# Mutating a minibinder against a Pseudomonas DUF1937 family protein

The target was a DUF1937 family protein from Pseudomonas.

Target sequence: MHPIIYVAGPYRAPDRAAIARNIESAGRLGAYVCTLGWFPIIPHMNTAHMEQDLPKLDDEFWLRGTMALMERCDAVVLAPGWHRSAGTQAEIARADELRLPIYRAADLVPRAETFIQWRKAMEARRA

Starting minibinder sequence: MLSEEDLESEEFQEAFEALFEEFYPIIRKASLEVDPEGELTEEQIDKVVDIFSAETGVGRYPKDLSPEEARLVAKLFVEAYLKDLEERQ

Predicted structure:
Amino acid sequence: MHPIIYVAGPYRAPDRAAIARNIESAGRLGAYVCTLGWFPIIPHMNTAHMEQDLPKLDDEFWLRGTMALMERCDAVVLAPGWHRSAGTQAEIARADELRLPIYRAADLVPRAETFIQWRKAMEARRA
Amino acid sequence: MLSEEDLESEEFQEAFEALFEEFYPIIRKASLEVDPEGELTEEQIDKVVDIFSAETGVGRYPKDLSPEEARLVAKLFVEAYLKDLEERQ
């Protein structure tokens, strides 16, 4: 079973072109972690542009939904620009509450099989 | 809670070694940031542990480890790195 990694990063931007660049950036990070054997959850791509089609759903709906997805992940990786993003800071805070490993850049993410081996060893400890 | 028996198991040691190989360059980078010449005091070793822990969150899994236990896990990796350097001369 693949470990699941949440791609956290900037989404909001002043215009559609900037939003599209944020989605593309998150997608590239997601593709990269796939090469390491992780399966990514990329909320930028999951809900891309739905907000315009569903104006009756407020920011709280979208935030709660993405946090529910993070709760099902094994780790978080931060996309470039995370320092400047209030939304990403909220995601980091939630990941801290969930005690998820947070990899602050793509090159810090270990191979999935190494992560699973580590998880298995730590879960096998005396309880 | 992380016991000595947990740390001595073959399963743990194999997993630790595998992850150590992945994290070695990360620990080296943190060590060189603290002291470019690589000669670390005990206080500087603590800084390396803090940097490495923050970058990877290595001790956050499993969720029931305390912050102190999580830091101990990170310290094990840094100590293994330092021992490796001593053996290489």

All structures and outcomes below were computed rather than measured, and they remain unverified predictions.

## 1. E22A

Predicted binding strength for the E22A mutant was far lower than for the parent, the best design so far and here the starting sequence. Glu22, in binder helix 2, had rested against target Pro110, Arg111 and Thr114, hydrogen bonding to Thr114 and to the Arg111 backbone. Alanine has no side-chain group to accept those bonds, which probably explained why the mutant could not be placed reliably on the target.

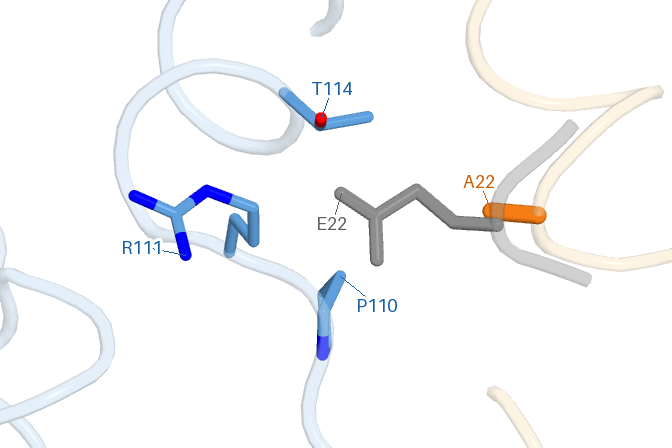
E22A beside target Pro110, Arg111 and Thr114, with the old side chain in gray, the new one in orange and target residues in blue. Here and below, any dashes link polar atoms that lie close in one sampled model; a bond that most other predictions lack is treated as absent in the text.

## 2. A18M

Modelled binding to the target was impaired under A18M. Ala18, in binder helix 2, had only grazed target Thr114 and Gln117, whereas methionine packed against both. The added contact did not explain the decline, although confining a long, flexible side chain may have cost more than the packing returned.

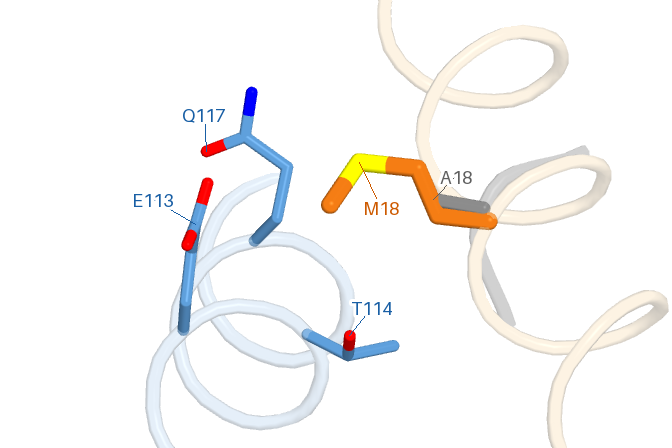
A18M with target Glu113, Thr114 and Gln117.

## 3. M1E

Modelling suggested that, upon M1E, the binder lost much of its affinity. Met1, in the binder's N-terminal loop, had made a backbone hydrogen bond to target Arg125, and the mutant had no well-defined binding position. Glutamate offers the same backbone groups, so that contact alone did not account for the loss.

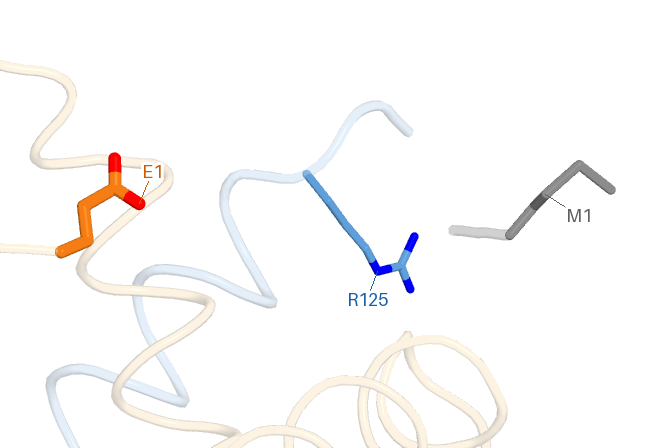
M1E laid onto the parent's pose, with target Arg125.

## 4. I26V

Relative to the parent, I26V was predicted to favor complex formation, and this mutant became the new parent. Position 26, in binder helix 2, lay against target Leu108 both before and after the mutation. Valine keeps the branched, nonpolar character of isoleucine with one carbon fewer. It may have fitted more comfortably beside the leucine, though the unchanged contact left the reason open.

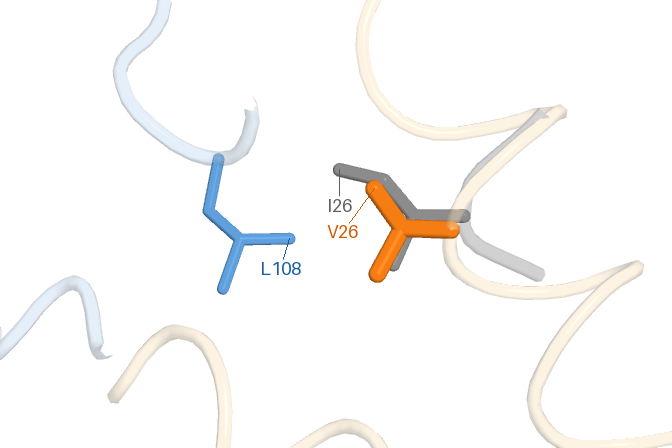
I26V next to target Leu108.

## 5. T56L

In predicted binding, T56L against the parent gave a large advantage to the parent. Thr56, in binder helix 3, had leaned on target Tyr103, and with leucine there no dependable complex emerged. Leucine is longer and lacks the hydroxyl, so it may have crowded a spot where the two chains approached closely.

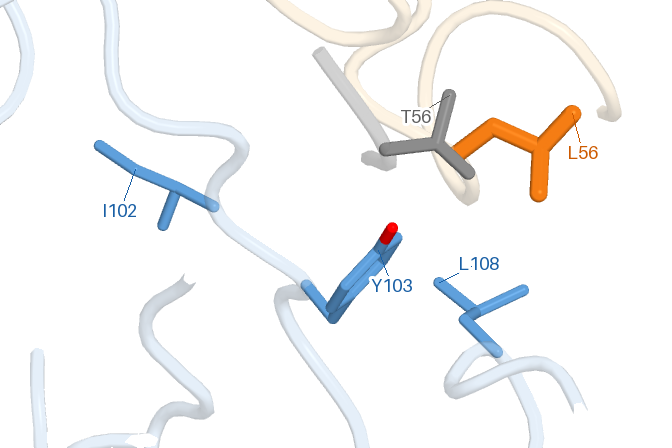
T56L among target Ile102, Tyr103 and Leu108.

## 6. R60P

Computed binding strength for R60P fell far below that of the parent. Arg60, in the binder loop after helix 3, had formed a salt bridge with target Asp96, hydrogen bonded to the Leu100 backbone and lain along Arg99, Leu100 and Pro101. Proline kept only the Arg99 contact, and binder Thr56 also came away from target Tyr103. The loss of charge, reach and hydrogen bond donors probably mattered, and proline may also have distorted the loop.

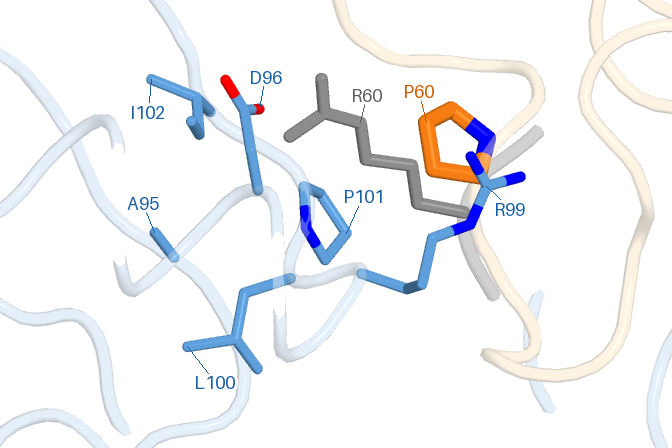
R60P with target Asp96, Arg99, Leu100 and Pro101.

## 7. E22N

Under E22N, predicted binding was severely impaired. In the current parent, Glu22 of helix 2 had a salt bridge with target Arg111 in addition to its packing and two hydrogen bonds. Asparagine retained only the contact with target Pro110. Elsewhere, binder Asp64 gained contact with target Arg126, while binder Val58 lost its backbone hydrogen bond to target Trp118.

Taken with E22A, this suggested that polarity alone was insufficient, and that the site needed the length of glutamate, its charge, or both.

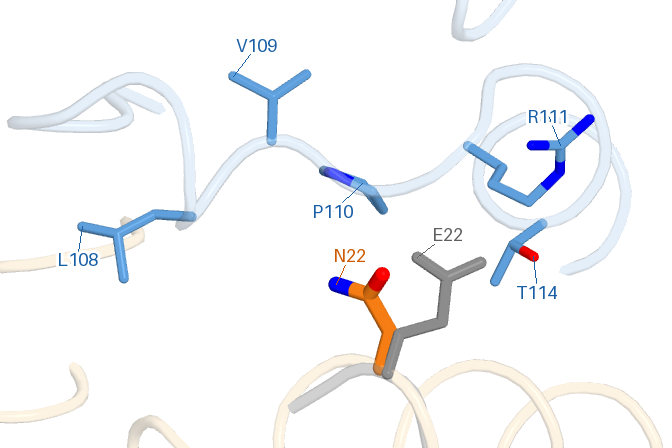
E22N beside target Leu108 through Arg111, and Thr114.

## 8. F16L

Upon F16L, the binder lost affinity in the model. Phe16, in binder helix 2, had packed against target Trp118, and leucine still did so. The difference may have lain in the quality of that contact, since an aromatic ring can meet an indole in ways that a smaller aliphatic group cannot.

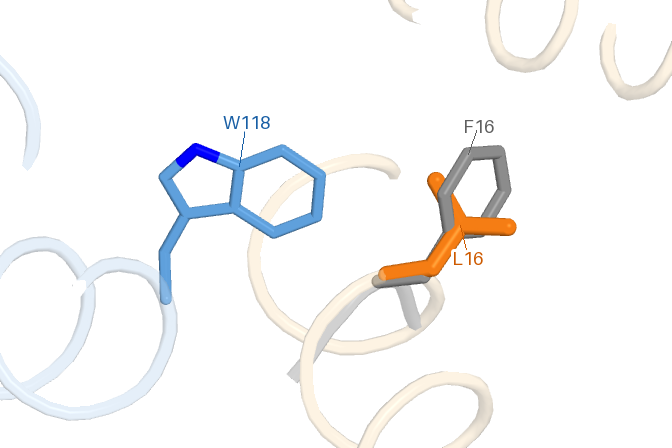
F16L next to target Trp118.

## 9. Y61Q

Compared with the parent, Y61Q was predicted to strongly disfavor complex formation. Binder loop residue Tyr61 had rested on target Arg119, and the glutamine mutant did not settle into a trustworthy arrangement. A flexible polar side chain was probably a poor substitute for the broad packing surface of the ring.

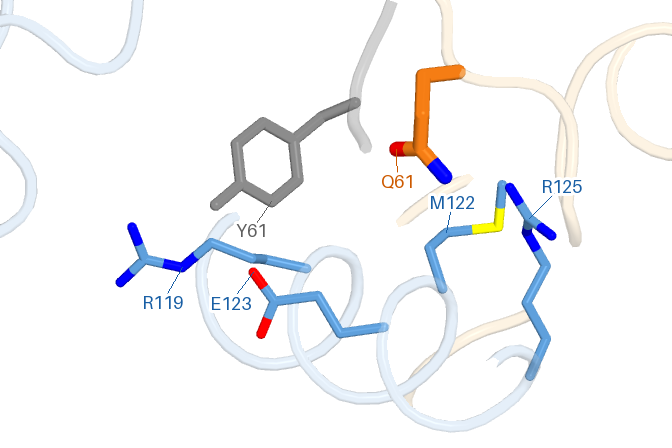
Y61Q laid onto the parent's pose, with target Arg119, Met122, Glu123 and Arg125.

## 10. F12K

Between F12K and the parent, modelled binding favored the parent by a wide margin. Phe12, in binder helix 2, had covered target Trp118 and Met122, whereas the mutant's placement was uncertain. Lysine would remove an aromatic ring and bring a charge to a hydrophobic patch, where shedding its surrounding water would likely be costly.

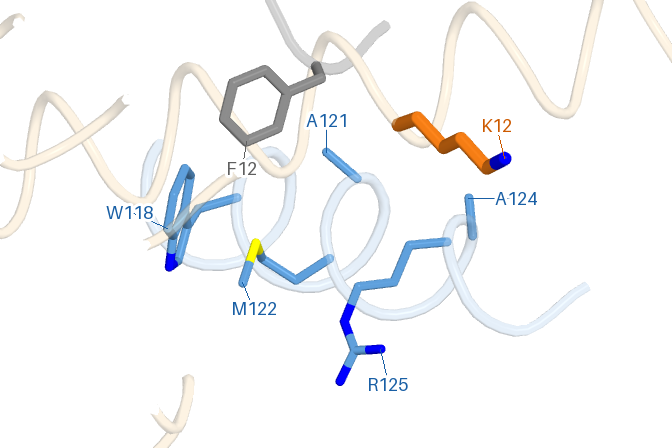
F12K laid onto the parent's pose, near target Trp118, Ala121 and Met122.

## 11. A18G

The A18G mutant was expected to bind more weakly than the parent. Of the marginal contacts binder Ala18 made with target Thr114 and Gln117, glycine kept only the first, and the backbone hydrogen bond from binder Val58 to target Trp118 disappeared. Glycine supports a helix poorly, so a looser helix 2 was a plausible cause.

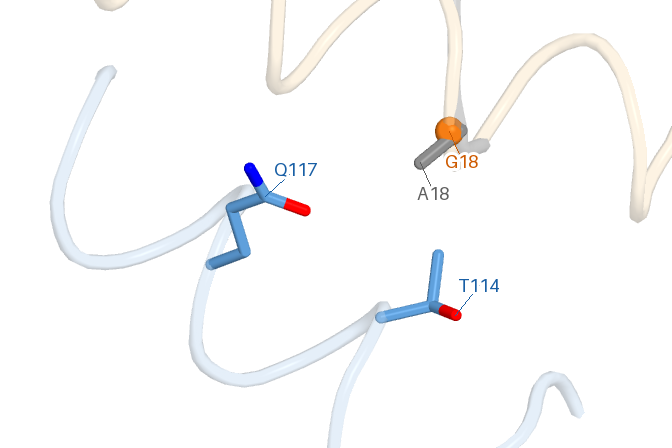
A18G with target Thr114 and Gln117.

## 12. A18H

Computed binding was impaired under A18H. Where binder Ala18 had merely brushed the target, histidine packed against target Gln117 and hydrogen bonded to it, but binder Val58 again lost its backbone bond to target Trp118.

Two larger residues and one smaller one had now fared worse than alanine. Position 18 seemed to suit a compact, helix-forming residue, and additional local contacts did not guarantee a better complex.

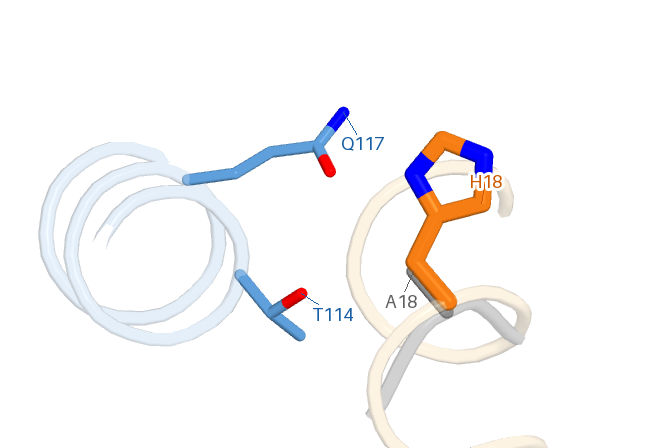
A18H with target Thr114 and Gln117.

## 13. L65I

Modelling suggested that the binder roughly retained its affinity upon L65I, and the parent was kept. Binder loop residue Leu65 had made a backbone hydrogen bond to target Arg99 and touched Arg125. Isoleucine preserved the bond but not the packing, and binder Phe12 lost contact with target Met122. Those two packing contacts apparently contributed little in this setting.

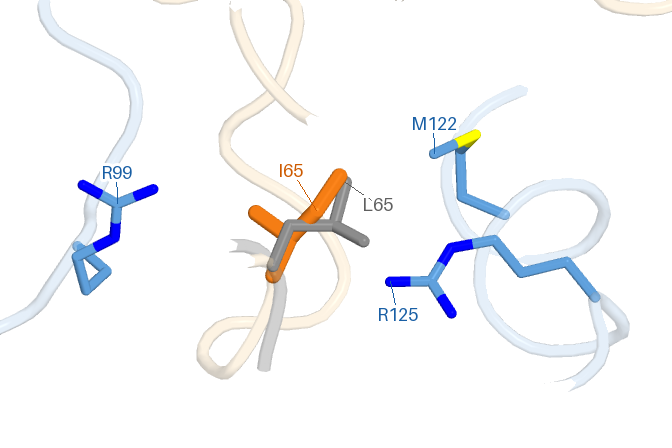
L65I among target Arg99, Met122 and Arg125.

## 14. F77I

Relative to the parent, F77I disfavored complex formation in the model. Phe77 had reached target Trp118 from binder helix 4, but isoleucine made no consistent contact with the target. Binder Phe16, Leu19 and Lys63 also lost their packing against target Trp118, Pro110 and Arg99, respectively. The large ring may therefore have both touched the tryptophan and held other binder residues in position.

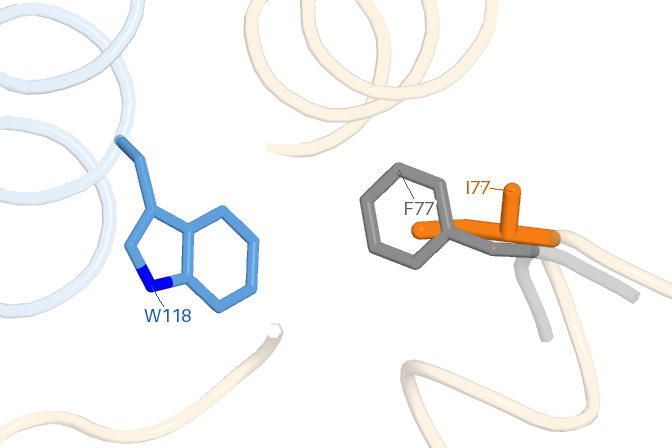
F77I with target Trp118.

## 15. K63P

For K63P versus the parent, the advantage in predicted binding went to the parent. Both lysine and proline at this binder loop position lay against target Arg99, but the mutant lacked the backbone hydrogen bond from binder Val58 to target Trp118. Proline restricts backbone angles, and that restriction may have shifted other parts of the loop.

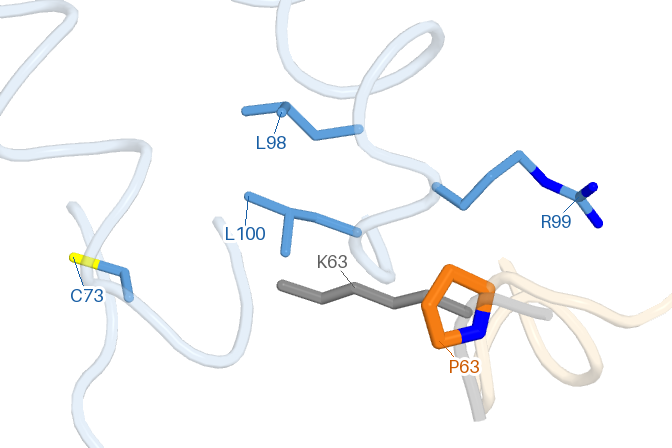
K63P near target Cys73, Leu98, Arg99 and Leu100.

## 16. G57I

Modelled binding strength for G57I was far lower than for the parent. Gly57, just after binder helix 3, had only skimmed target Pro101 and Ile102, and no convincing bound position was found for the mutant. Glycine allows tight turns and close approach, either of which a bulky, branched side chain could have prevented.

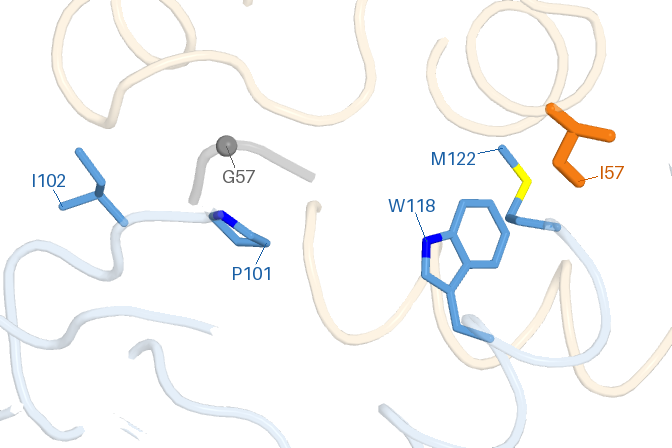
G57I laid onto the parent's pose, with target Pro101, Ile102, Trp118 and Met122.

## 17. L65E

Predicted binding improved under L65E, making I26V/L65E the parent. Binder loop residue 65 exchanged its backbone hydrogen bond to target Arg99 and its packing against Arg125 for a salt bridge with Arg99. An acid plausibly suited these arginine-rich surroundings better than leucine or isoleucine did.

Other contacts shifted too, so the salt bridge may not have acted alone. Binder Thr56 gained a hydrogen bond with target Ile102, backbone to backbone, and binder Arg60 packed against target Asp96 while approaching the like charge of Arg99. Binder Phe12 and Pro62 left target Met122, and binder Val58 lost its bond to target Trp118.

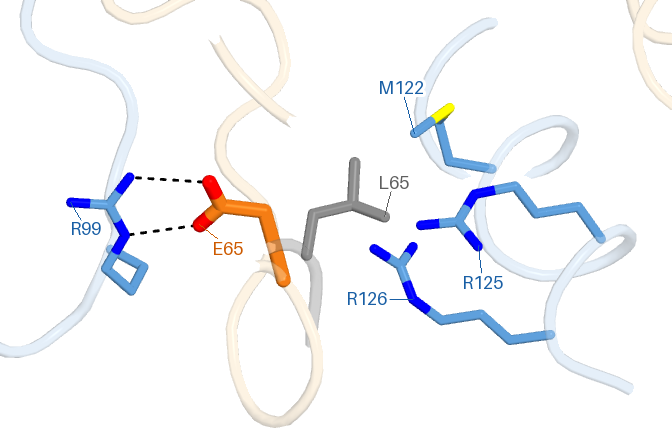
L65E with target Arg99, Met122, Arg125 and Arg126.

## 18. Y61H

Upon Y61H, the binder kept about the same modelled affinity, and the mutation was not carried forward. In the new parent, loop residue Tyr61 had lain against target Arg119, Glu123 and Arg126. Histidine packed against Glu123 and hydrogen bonded to it, and its backbone bonded to that of target Arg99, while binder Glu65 lost its salt bridge. The gains and losses may have balanced, with histidine preserving a ring that glutamine had lacked.

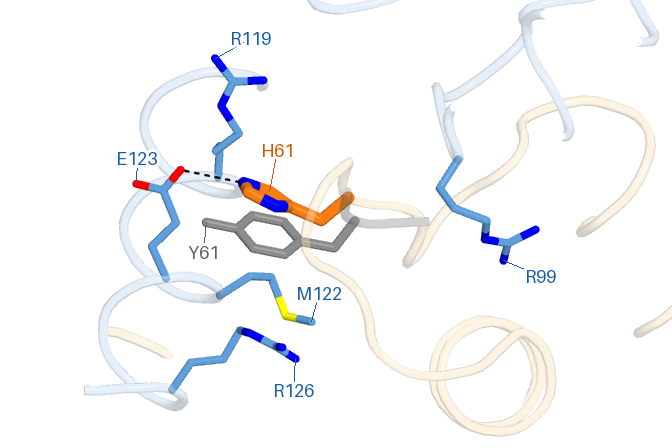
Y61H among target Arg99, Arg119, Met122, Glu123 and Arg126.

## 19. Y61I

Relative to the parent, Y61I was predicted to favor complex formation, and it was carried forward. Whereas binder Tyr61 had touched the charged target residues Arg119, Glu123 and Arg126, isoleucine nestled against Pro101, Phe115, Trp118 and Arg119 and made a backbone hydrogen bond to Trp118. A compact nonpolar side chain probably suited this largely hydrophobic site better than tyrosine, histidine or glutamine, each of which carries a polar group.

Elsewhere, binder Met1 gained a backbone hydrogen bond to target Arg125, and binder Leu2 and Phe12 met target Met122. Binder Leu19 parted from target Pro110, and binder Glu55 lost both its backbone bond with target Arg104 and its packing against Leu108.

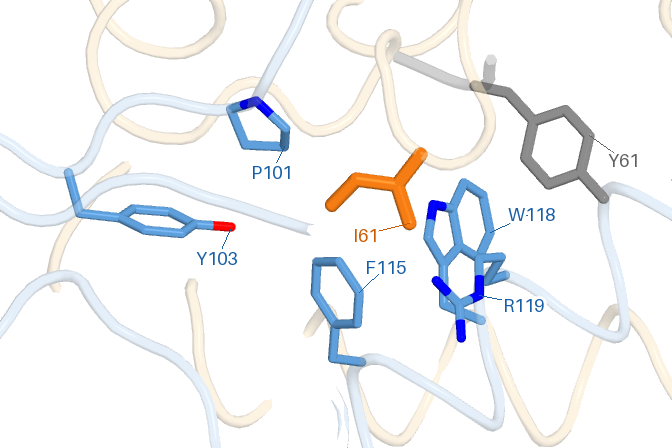
Y61I with the old binder laid onto the new pose, beside target Pro101, Tyr103, Phe115, Trp118 and Arg119.

## The final design and what the target wanted

The best design overall was I26V/L65E/Y61I. Its predicted binding was far better than that of the start, and its interface was modelled with confidence.

Final sequence: MLSEEDLESEEFQEAFEALFEEFYPVIRKASLEVDPEGELTEEQIDKVVDIFSAETGVGRIPKDESPEEARLVAKLFVEAYLKDLEERQ

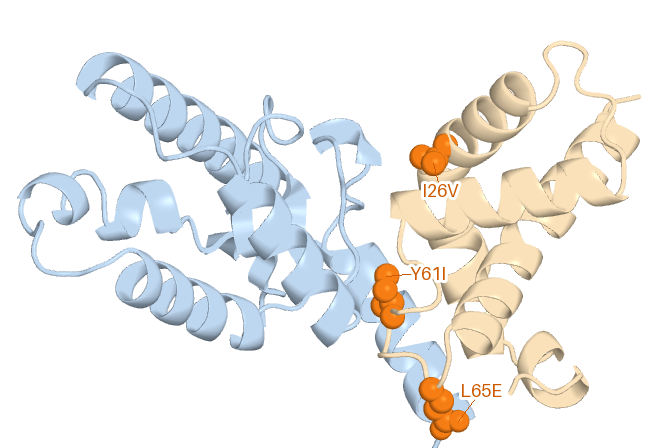
The final complex, with the target in pale blue, the binder in pale orange and the I26V/L65E/Y61I side chains as orange spheres.

The predictions favored a hydrophobic enclosure around target Trp118, formed by binder Phe12, Ala15, Phe16, Leu19, Val58, Ile61, Val73 and Phe77. Phenylalanine was preferred to the replacements tried at 12, 16 and 77, while position 61 did best with a branched aliphatic side chain. Valine was preferred to isoleucine at binder position 26, beside target Leu108.

Around this core, they favored long, charged side chains: binder Glu22 for target Arg111 and Thr114, and binder Arg60 for target Asp96 and the Leu100 backbone. Glutamate was also favored at binder position 65. In the final complex, however, binder Asp64 held the salt bridge to target Arg99, so the benefit may have come from a more acidic loop rather than one fixed pair.

The predictions argued against shortening and neutralizing binder residues 22 and 60, adding bulk at 56 or 57, and replacing Ala18 with either a larger residue or glycine. They also disfavored glutamate at binder position 1, lysine at 12, glutamine at 61 and proline at 60 or 63.